# Designing a minibinder against a Bacillota DNA alkylation repair protein

The surface covered by the binder consists of helices and connecting loops, with hydrophobic and aromatic side chains lying among charged ones. It belongs to a DNA alkylation repair protein from Bacillota, and the 65-residue minibinder meets it with two helices and an N-terminal loop.

Target sequence: MTCNEIISQLQAMSSEKHKANVIKLGIPEENSIGVSTTEIRALAKKIEKSQDLAYELWQSGYHEARLLAVLLFDKKKTTLEEVDTLMSDVVSWDLCDHLCKNLIVKMKDFDQLITLWITSQHTYKNGALLR

Starting binder: NSFGFSPFNFRQLFYLYRFLLKEFEKYQKEYESGKNSDEILDRIKLLKRFADMAEEKIKEIEKQQ

In silico complex, binder last:
């Protein structure tokens, strides 16, 4: 299945109830389709894992495509840099929880990644990051 | 590139903290239910340490506000 075919299937699954729930998470309406996590997991079982496809779905910006994308990353092929990039895009608590539970906690480098995120300094001087 | 400190880093830290607490509580319940292994104990200690570190960092950032 292609990214566009998958997004079309997600849109065909839309319900107003679930869309309202996504908007309540703080997701803009234009990025909210309205598909339950149960339906997203069922769709993921029909799709072969692929780093390229997962990243395409993530880049679409749709909340539900991002939830699906997390399930399509192969944990053995996923790098700390890739996950850091994904986390930088996360703007809702449920997506963070989903990313951590379904991918990050299963990675070999989990301890290293969490340590980096918690201990990283966000001190800036004249627009430069200080370490 | 954390150039220009932003609320999304604090928000993400807070979300991560809540996940770590949930995971800690899950393993703690498993331990209390009788599923006591050195692996579960090690996991509990690690998750508590991470949750405490995240909480301390959150408090530090809040004082800078």
């Amino acid at each position: 299945m292609t990214c566009n075919e998958i997004i079309s299937q997600l849109q065909a699954m839309s319900s107003e109830k679930h869309k309202a729930n996504v908007i309540k998470l703080g997701i803009p309406e234009e990025n909210s389709i309205g598909v339950s996590t149960t339906e997203i997991r069922a769709l993921a079982k029909k799709i072969e894992k692929s780093q390229d496809l997962a990243y395409e779905l993530w880049q679409s910006g749709y909340h539900e495509a991002r939830l699906l994308a997390v399930l399509l990353f192969d944990k053995k092929k996923t790098t700390l840099e890739e996950v850091d990039t994904l986390m930088s895009d996360v703007v809702s608590w449920d997506l963070c929880d989903h990313l951590c539970k379904n991918l990050i906690v299963k990675m070999k480098d989990f301890d290293q990644l969490i340590t980096l995120w918690i201990t990283s300094q966000h001190t800036y001087k004249n627009g430069a990051l200080l370490r | 590139n954390s150039f220009g400190f932003s609320p999304f880093n604090f928000r993400q830290l807070f979300y991560l903290y809540r996940f770590l607490l949930k995971e800690f509580e899950k393993y703690q319940k498993e331990y209390e239910s009788g599923k006591n292994s050195d692996e579960i104990l090690d996991r509990i200690k690690l998750l508590k340490r991470f949750a405490d570190m995240a909480e301390e960092k959150i408090k530090e950032i809040e004082k800078q506000q």

All structures and binding outcomes here come from computation, not experiment. Each trial changes the binder and is compared with the best design so far, initially the starting sequence.

## Trial 1: L16F

L16, in the binder's first helix, rests against the target's I114 and W117. Phenylalanine here is predicted to be harmless but no help, so leucine stays. The ring adds target C100 and I118, while binder A54 loses I118; gains and losses may cancel.

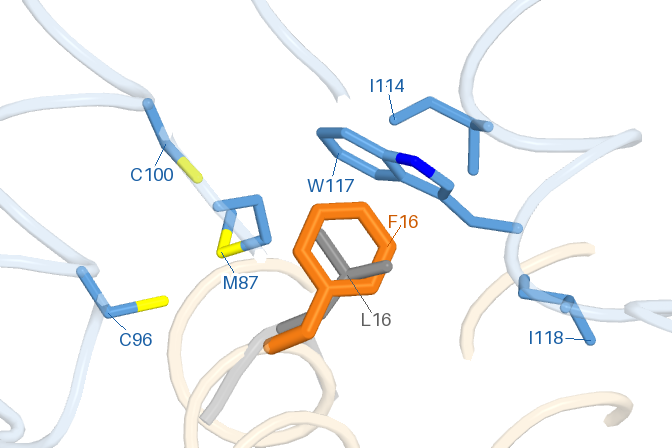
L16F beside target C100, I114, W117 and I118, with the old side chain gray, the new one orange and target residues blue. Here and below, any dashes link polar atoms that lie close in one sampled model; the discussion ignores those that don't recur across predictions.

## Trial 2: S2V and Y15Q

The binder's loop residue S2 has no stable contact, whereas Y15 in the first helix lies against target V91, S92, W93 and C96. The variant is a poorer predicted binder and is dropped. V2 remains free, Q15 keeps only W93 and C96, and the pose shifts. Loss of the aromatic face is the likelier cause, though neither change is tested alone.

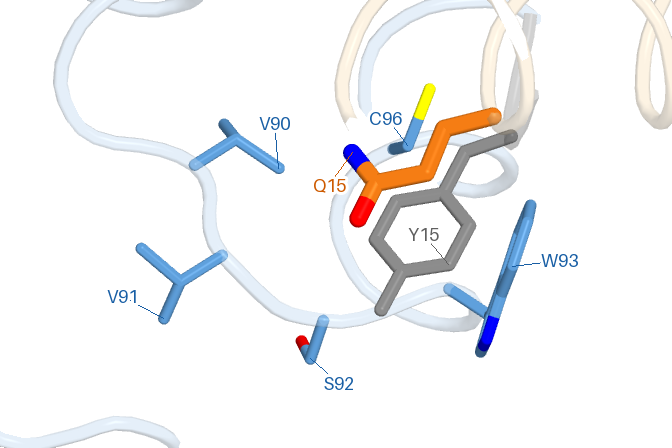
Y15Q with target V90, V91, S92, W93 and C96.

## Trial 3: F5H and M53W

Binder F5, in the loop, touches target H122, and M53, in the second helix, touches target I118. Together the changes are predicted to be harmful and are discarded. H5 finds no lasting partner, W53 keeps I118, and the binder moves. Either the lost loop contact or the added bulk could be responsible.

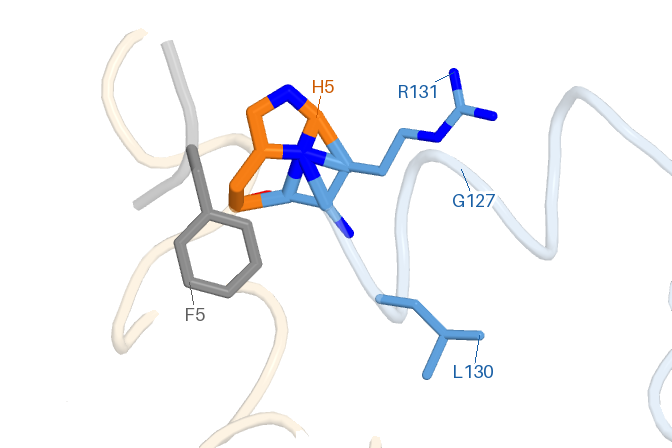
F5H near target G127, L130 and R131, with the old binder superimposed on the new pose.

## Trial 4: E23D and L47M

E23 in the binder's first helix has no regular partner, and L47 in the second only grazes target F110. The result is a much poorer predicted binder and is rejected. It cannot be placed reliably on the target, and the sparse original contacts do not explain why.

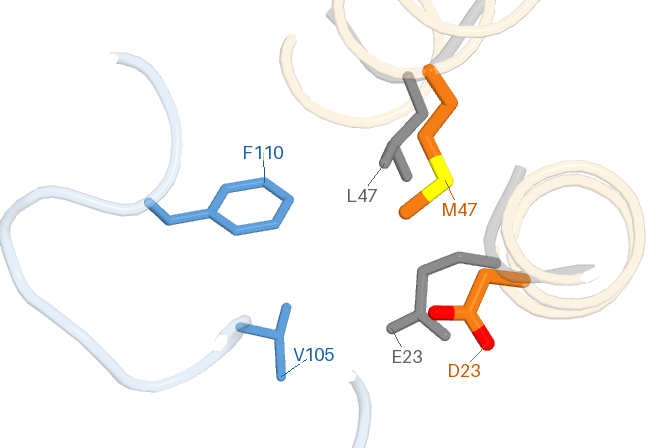
L47M and E23D near target V105 and F110, with the variant superimposed on the earlier pose.

## Trial 5: Y15W

Binder Y15 covers target V91, S92, W93 and C96. Tryptophan gives a better predicted binder, which becomes the best design so far. W15 meets the same residues in a shifted pose, and binder L47 now lies against target F110. The broader indole ring probably covers this largely nonpolar patch more fully.

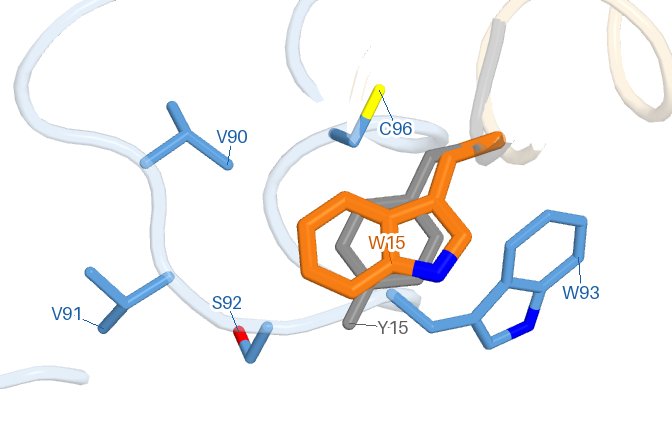
Y15W with target V90, V91, S92, W93 and C96.

## Trial 6: F5M

In the current pose, binder F5 just brushes target D84. Methionine is predicted to be harmless, without benefit, and is not kept. It touches D84 just as lightly, suggesting that the ring contributes little.

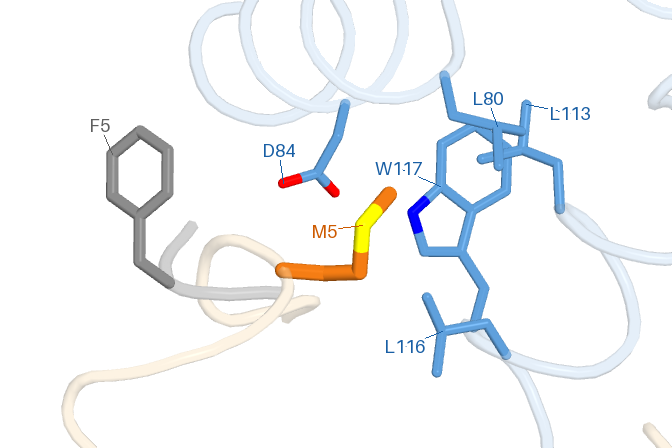
F5M near target L80, D84, L113, L116 and W117, with the old binder superimposed on the new pose.

## Trial 7: F3H

F3, in the binder's loop, has no persistent target contact. The change is predicted to be neutral, and phenylalanine remains. Histidine finds no partner either, as expected outside the interface.

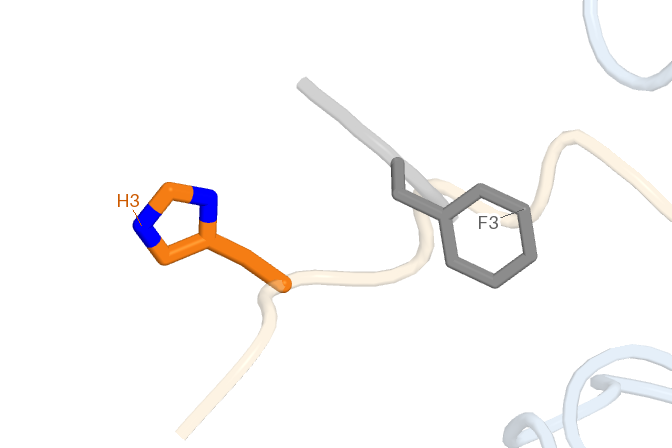
F3H with the old binder superimposed on the new pose and no target residue near enough to draw.

## Trial 8: Q12W

Q12, in the binder's first helix, hydrogen-bonds to the backbone of target M87. Tryptophan is predicted to be harmful, so glutamine stays. W12 leans on target M87 and W117, but the hydrogen bond disappears and the pose shifts. A slim polar side chain apparently suits this exposed backbone better than a bulky ring.

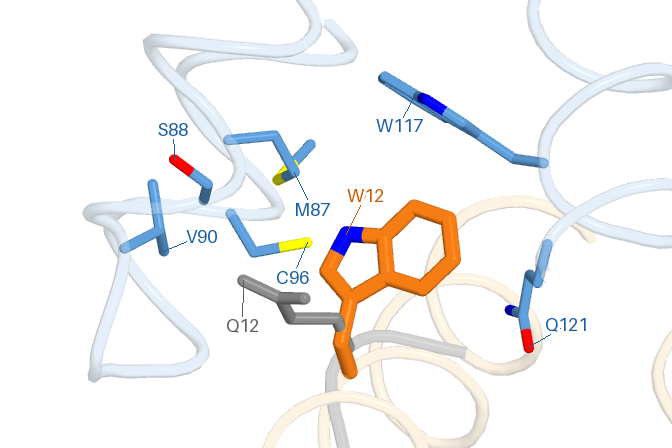
Q12W with target M87, S88, V90, C96, W117 and Q121.

## Trial 9: W15Q and E23L

Binder W15 spans target V91, S92, W93 and C96, while E23 lightly touches target V105. This pair is predicted to be very harmful and is abandoned. No dependable pose emerges. Removing the ring plausibly contributes, as in trial 2, but position 23 also changed in trial 4, which likewise lost its pose.

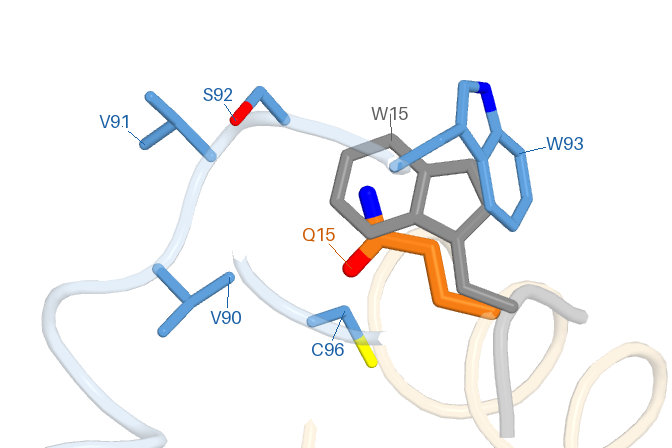
W15Q with target V90, V91, S92, W93 and C96.

## Trial 10: F8L

The binder's loop residue F8 sits against target M87 and W117. With leucine, the design is a better predicted binder, and the change is carried forward. L8 keeps only W117. The contacts alone do not explain the gain, although a smaller hydrophobic group may fit more comfortably.

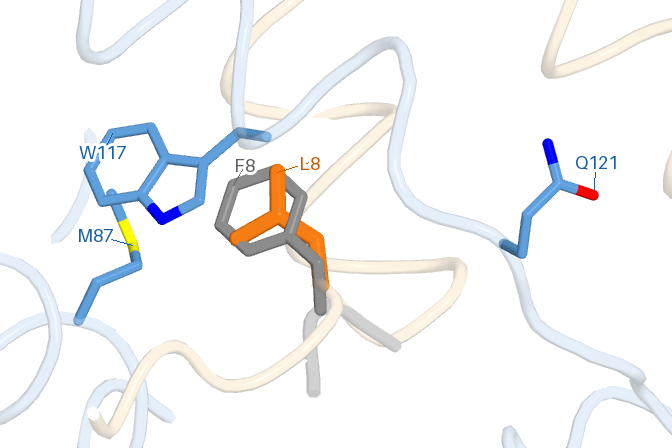
F8L with target M87, W117 and Q121.

## Trial 11: K57Q

K57, in the binder's second helix, hydrogen-bonds to the backbone of target S120 and touches H122. Glutamine is predicted to be harmless but brings no gain, so lysine remains. Q57 rests on target Q121 instead, suggesting that the hydrogen bond is dispensable.

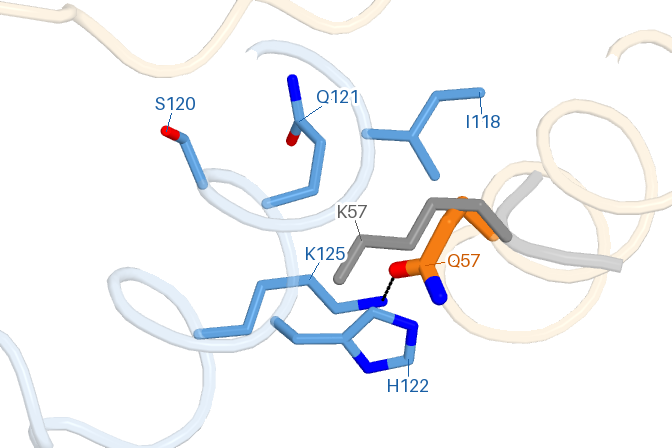
K57Q with target I118, S120, Q121, H122 and K125.

## Trial 12: F5K

Binder F5 now nestles against target L80, D84, L113 and L116. Lysine yields neither a better nor a poorer predicted binder and is not adopted. K5 only skims target E81 and D84. Attraction to these acids may offset the lost packing, or the position may simply matter little.

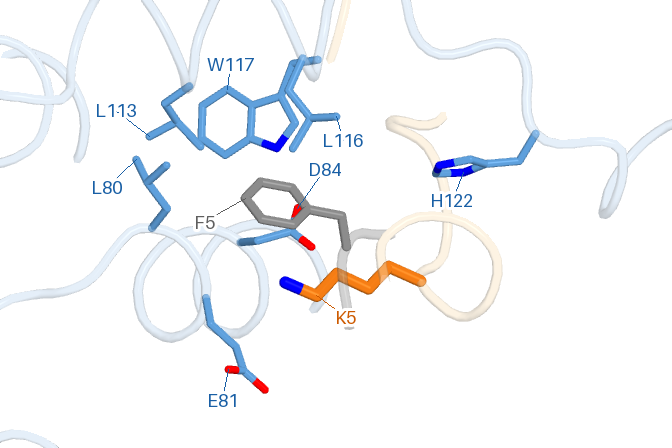
F5K with target L80, E81, D84, L113, L116, W117 and H122.

## Trial 13: P7A

P7, in the binder's loop, touches target H122. The change is predicted to be neutral and is set aside. Alanine keeps that contact, and binder S6 gains a hydrogen bond to target D84. Proline's rigidity seems unnecessary here.

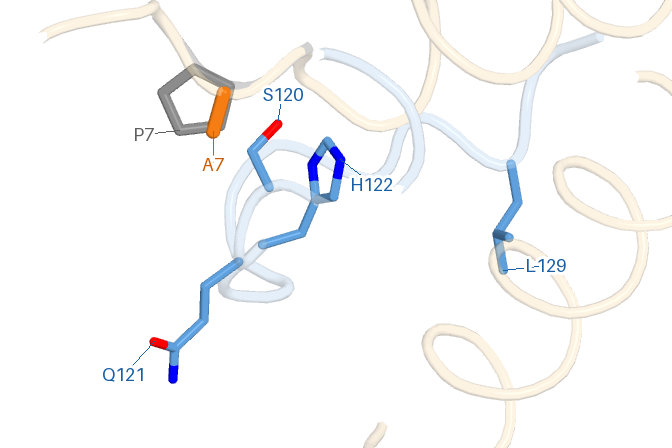
P7A with target S120, Q121, H122 and L129.

## Trial 14: S6H and L47F

The binder's loop residue S6 hydrogen-bonds through its backbone to target D84, and L47 in the second helix contacts target F110. The pair is predicted to be helpful, and both changes are kept.

H6 retains the backbone bond, adds a side-chain hydrogen bond to D84, and lies against target D84 and S88. F47 reaches target V105 as well as F110, while binder R43 loses its contacts with both. Histidine can donate a hydrogen bond to a carboxylate, and phenylalanine suits a hydrophobic patch, so either change could account for the gain.

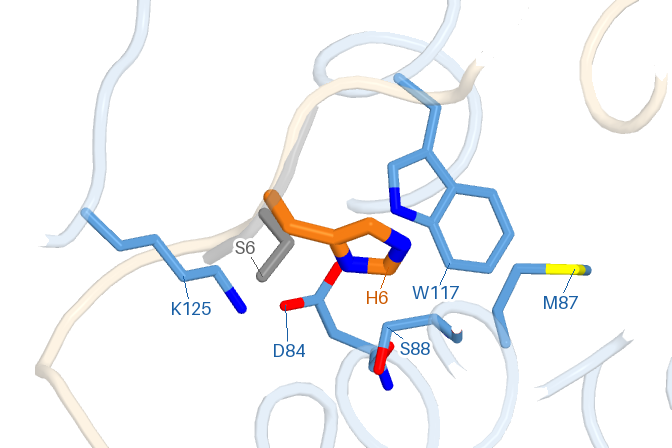
S6H with target D84, M87, S88, W117 and K125.

## Trial 15: K26E

K26, in the binder's first helix, makes no sustained target contact. Reversing its charge is predicted to be harmless, with no advantage, and lysine stays. Binder E26 and E23 both form salt bridges with target K101. Such pairs at an interface edge may barely repay the cost of displacing water.

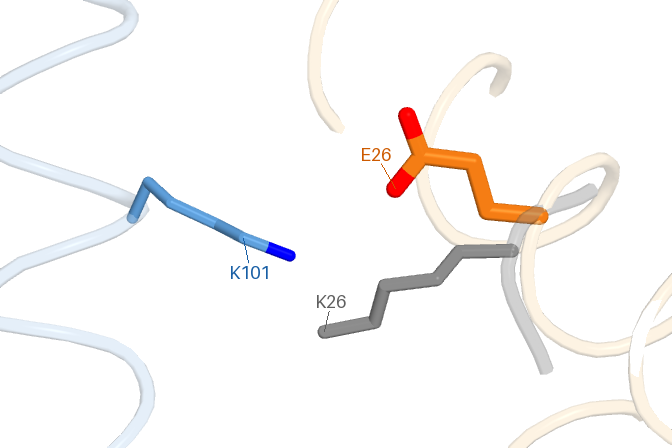
K26E with target K101.

## Trial 16: P7V

Binder P7 now has no consistent partner. Valine is predicted to be neutral and is not retained. It touches target S120 and H122, but binder H6 loses its side-chain hydrogen bond and packing with target D84. One loop contact may merely replace another.

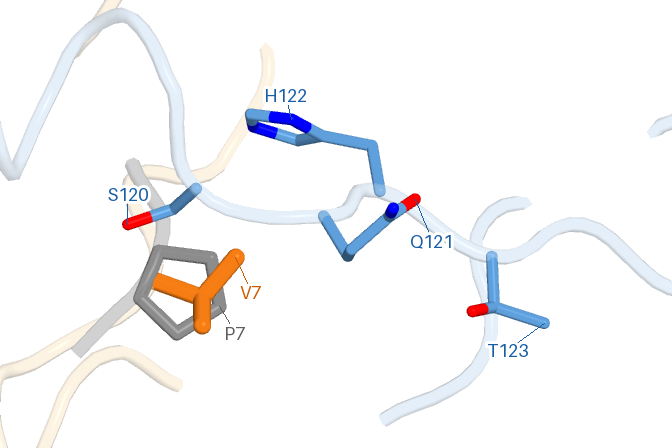
P7V with target S120, Q121, H122 and T123.

## The resulting design

The best design overall comes from trial 14 and carries S6H, F8L, Y15W and L47F. It is a far better predicted binder than the start, and its interface is modelled with confidence.

Final binder: NSFGFHPLNFRQLFWLYRFLLKEFEKYQKEYESGKNSDEILDRIKLFKRFADMAEEKIKEIEKQQ

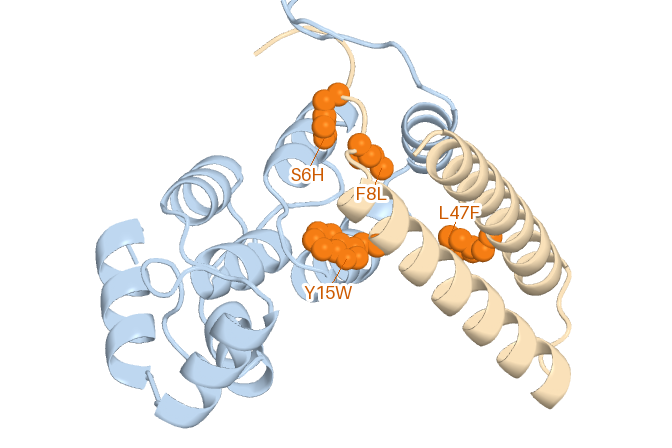
The final complex, with the target pale blue, the binder pale orange and side chains that differ from the start as orange spheres.

## What this target wants from a binder

In the first helix, the predictions favor a large aromatic at binder position 15, preferably tryptophan, over the target's V90–W93 stretch and C96. Beside it, they favor glutamine at 12, which hydrogen-bonds to the target backbone at M87 and V90. In the loop, leucine is preferred to phenylalanine at binder position 8, against target W117. Histidine at 6, facing target D84, and phenylalanine at 47, facing target V105 and F110, are supported only as a pair.

Hydrophobic side chains supply much of the remaining modelled interface: binder L16 on target W117, F19 on target C100 and V105, F50 on target I114, and M53 and A54 on target I118. Binder K22 forms a salt bridge with target D97. Most of these positions were never varied alone.

The predictions argue against tryptophan at binder position 12 and, less directly, glutamine at 15. The pairs F5H with M53W and E23D with L47M are also disfavored, and both variants altering binder E23 fare much worse, though neither isolates it. Binder positions 3, 5, 7, 16, 26 and 57 tolerate the single changes tried, and extra contacts there bring no predicted gain.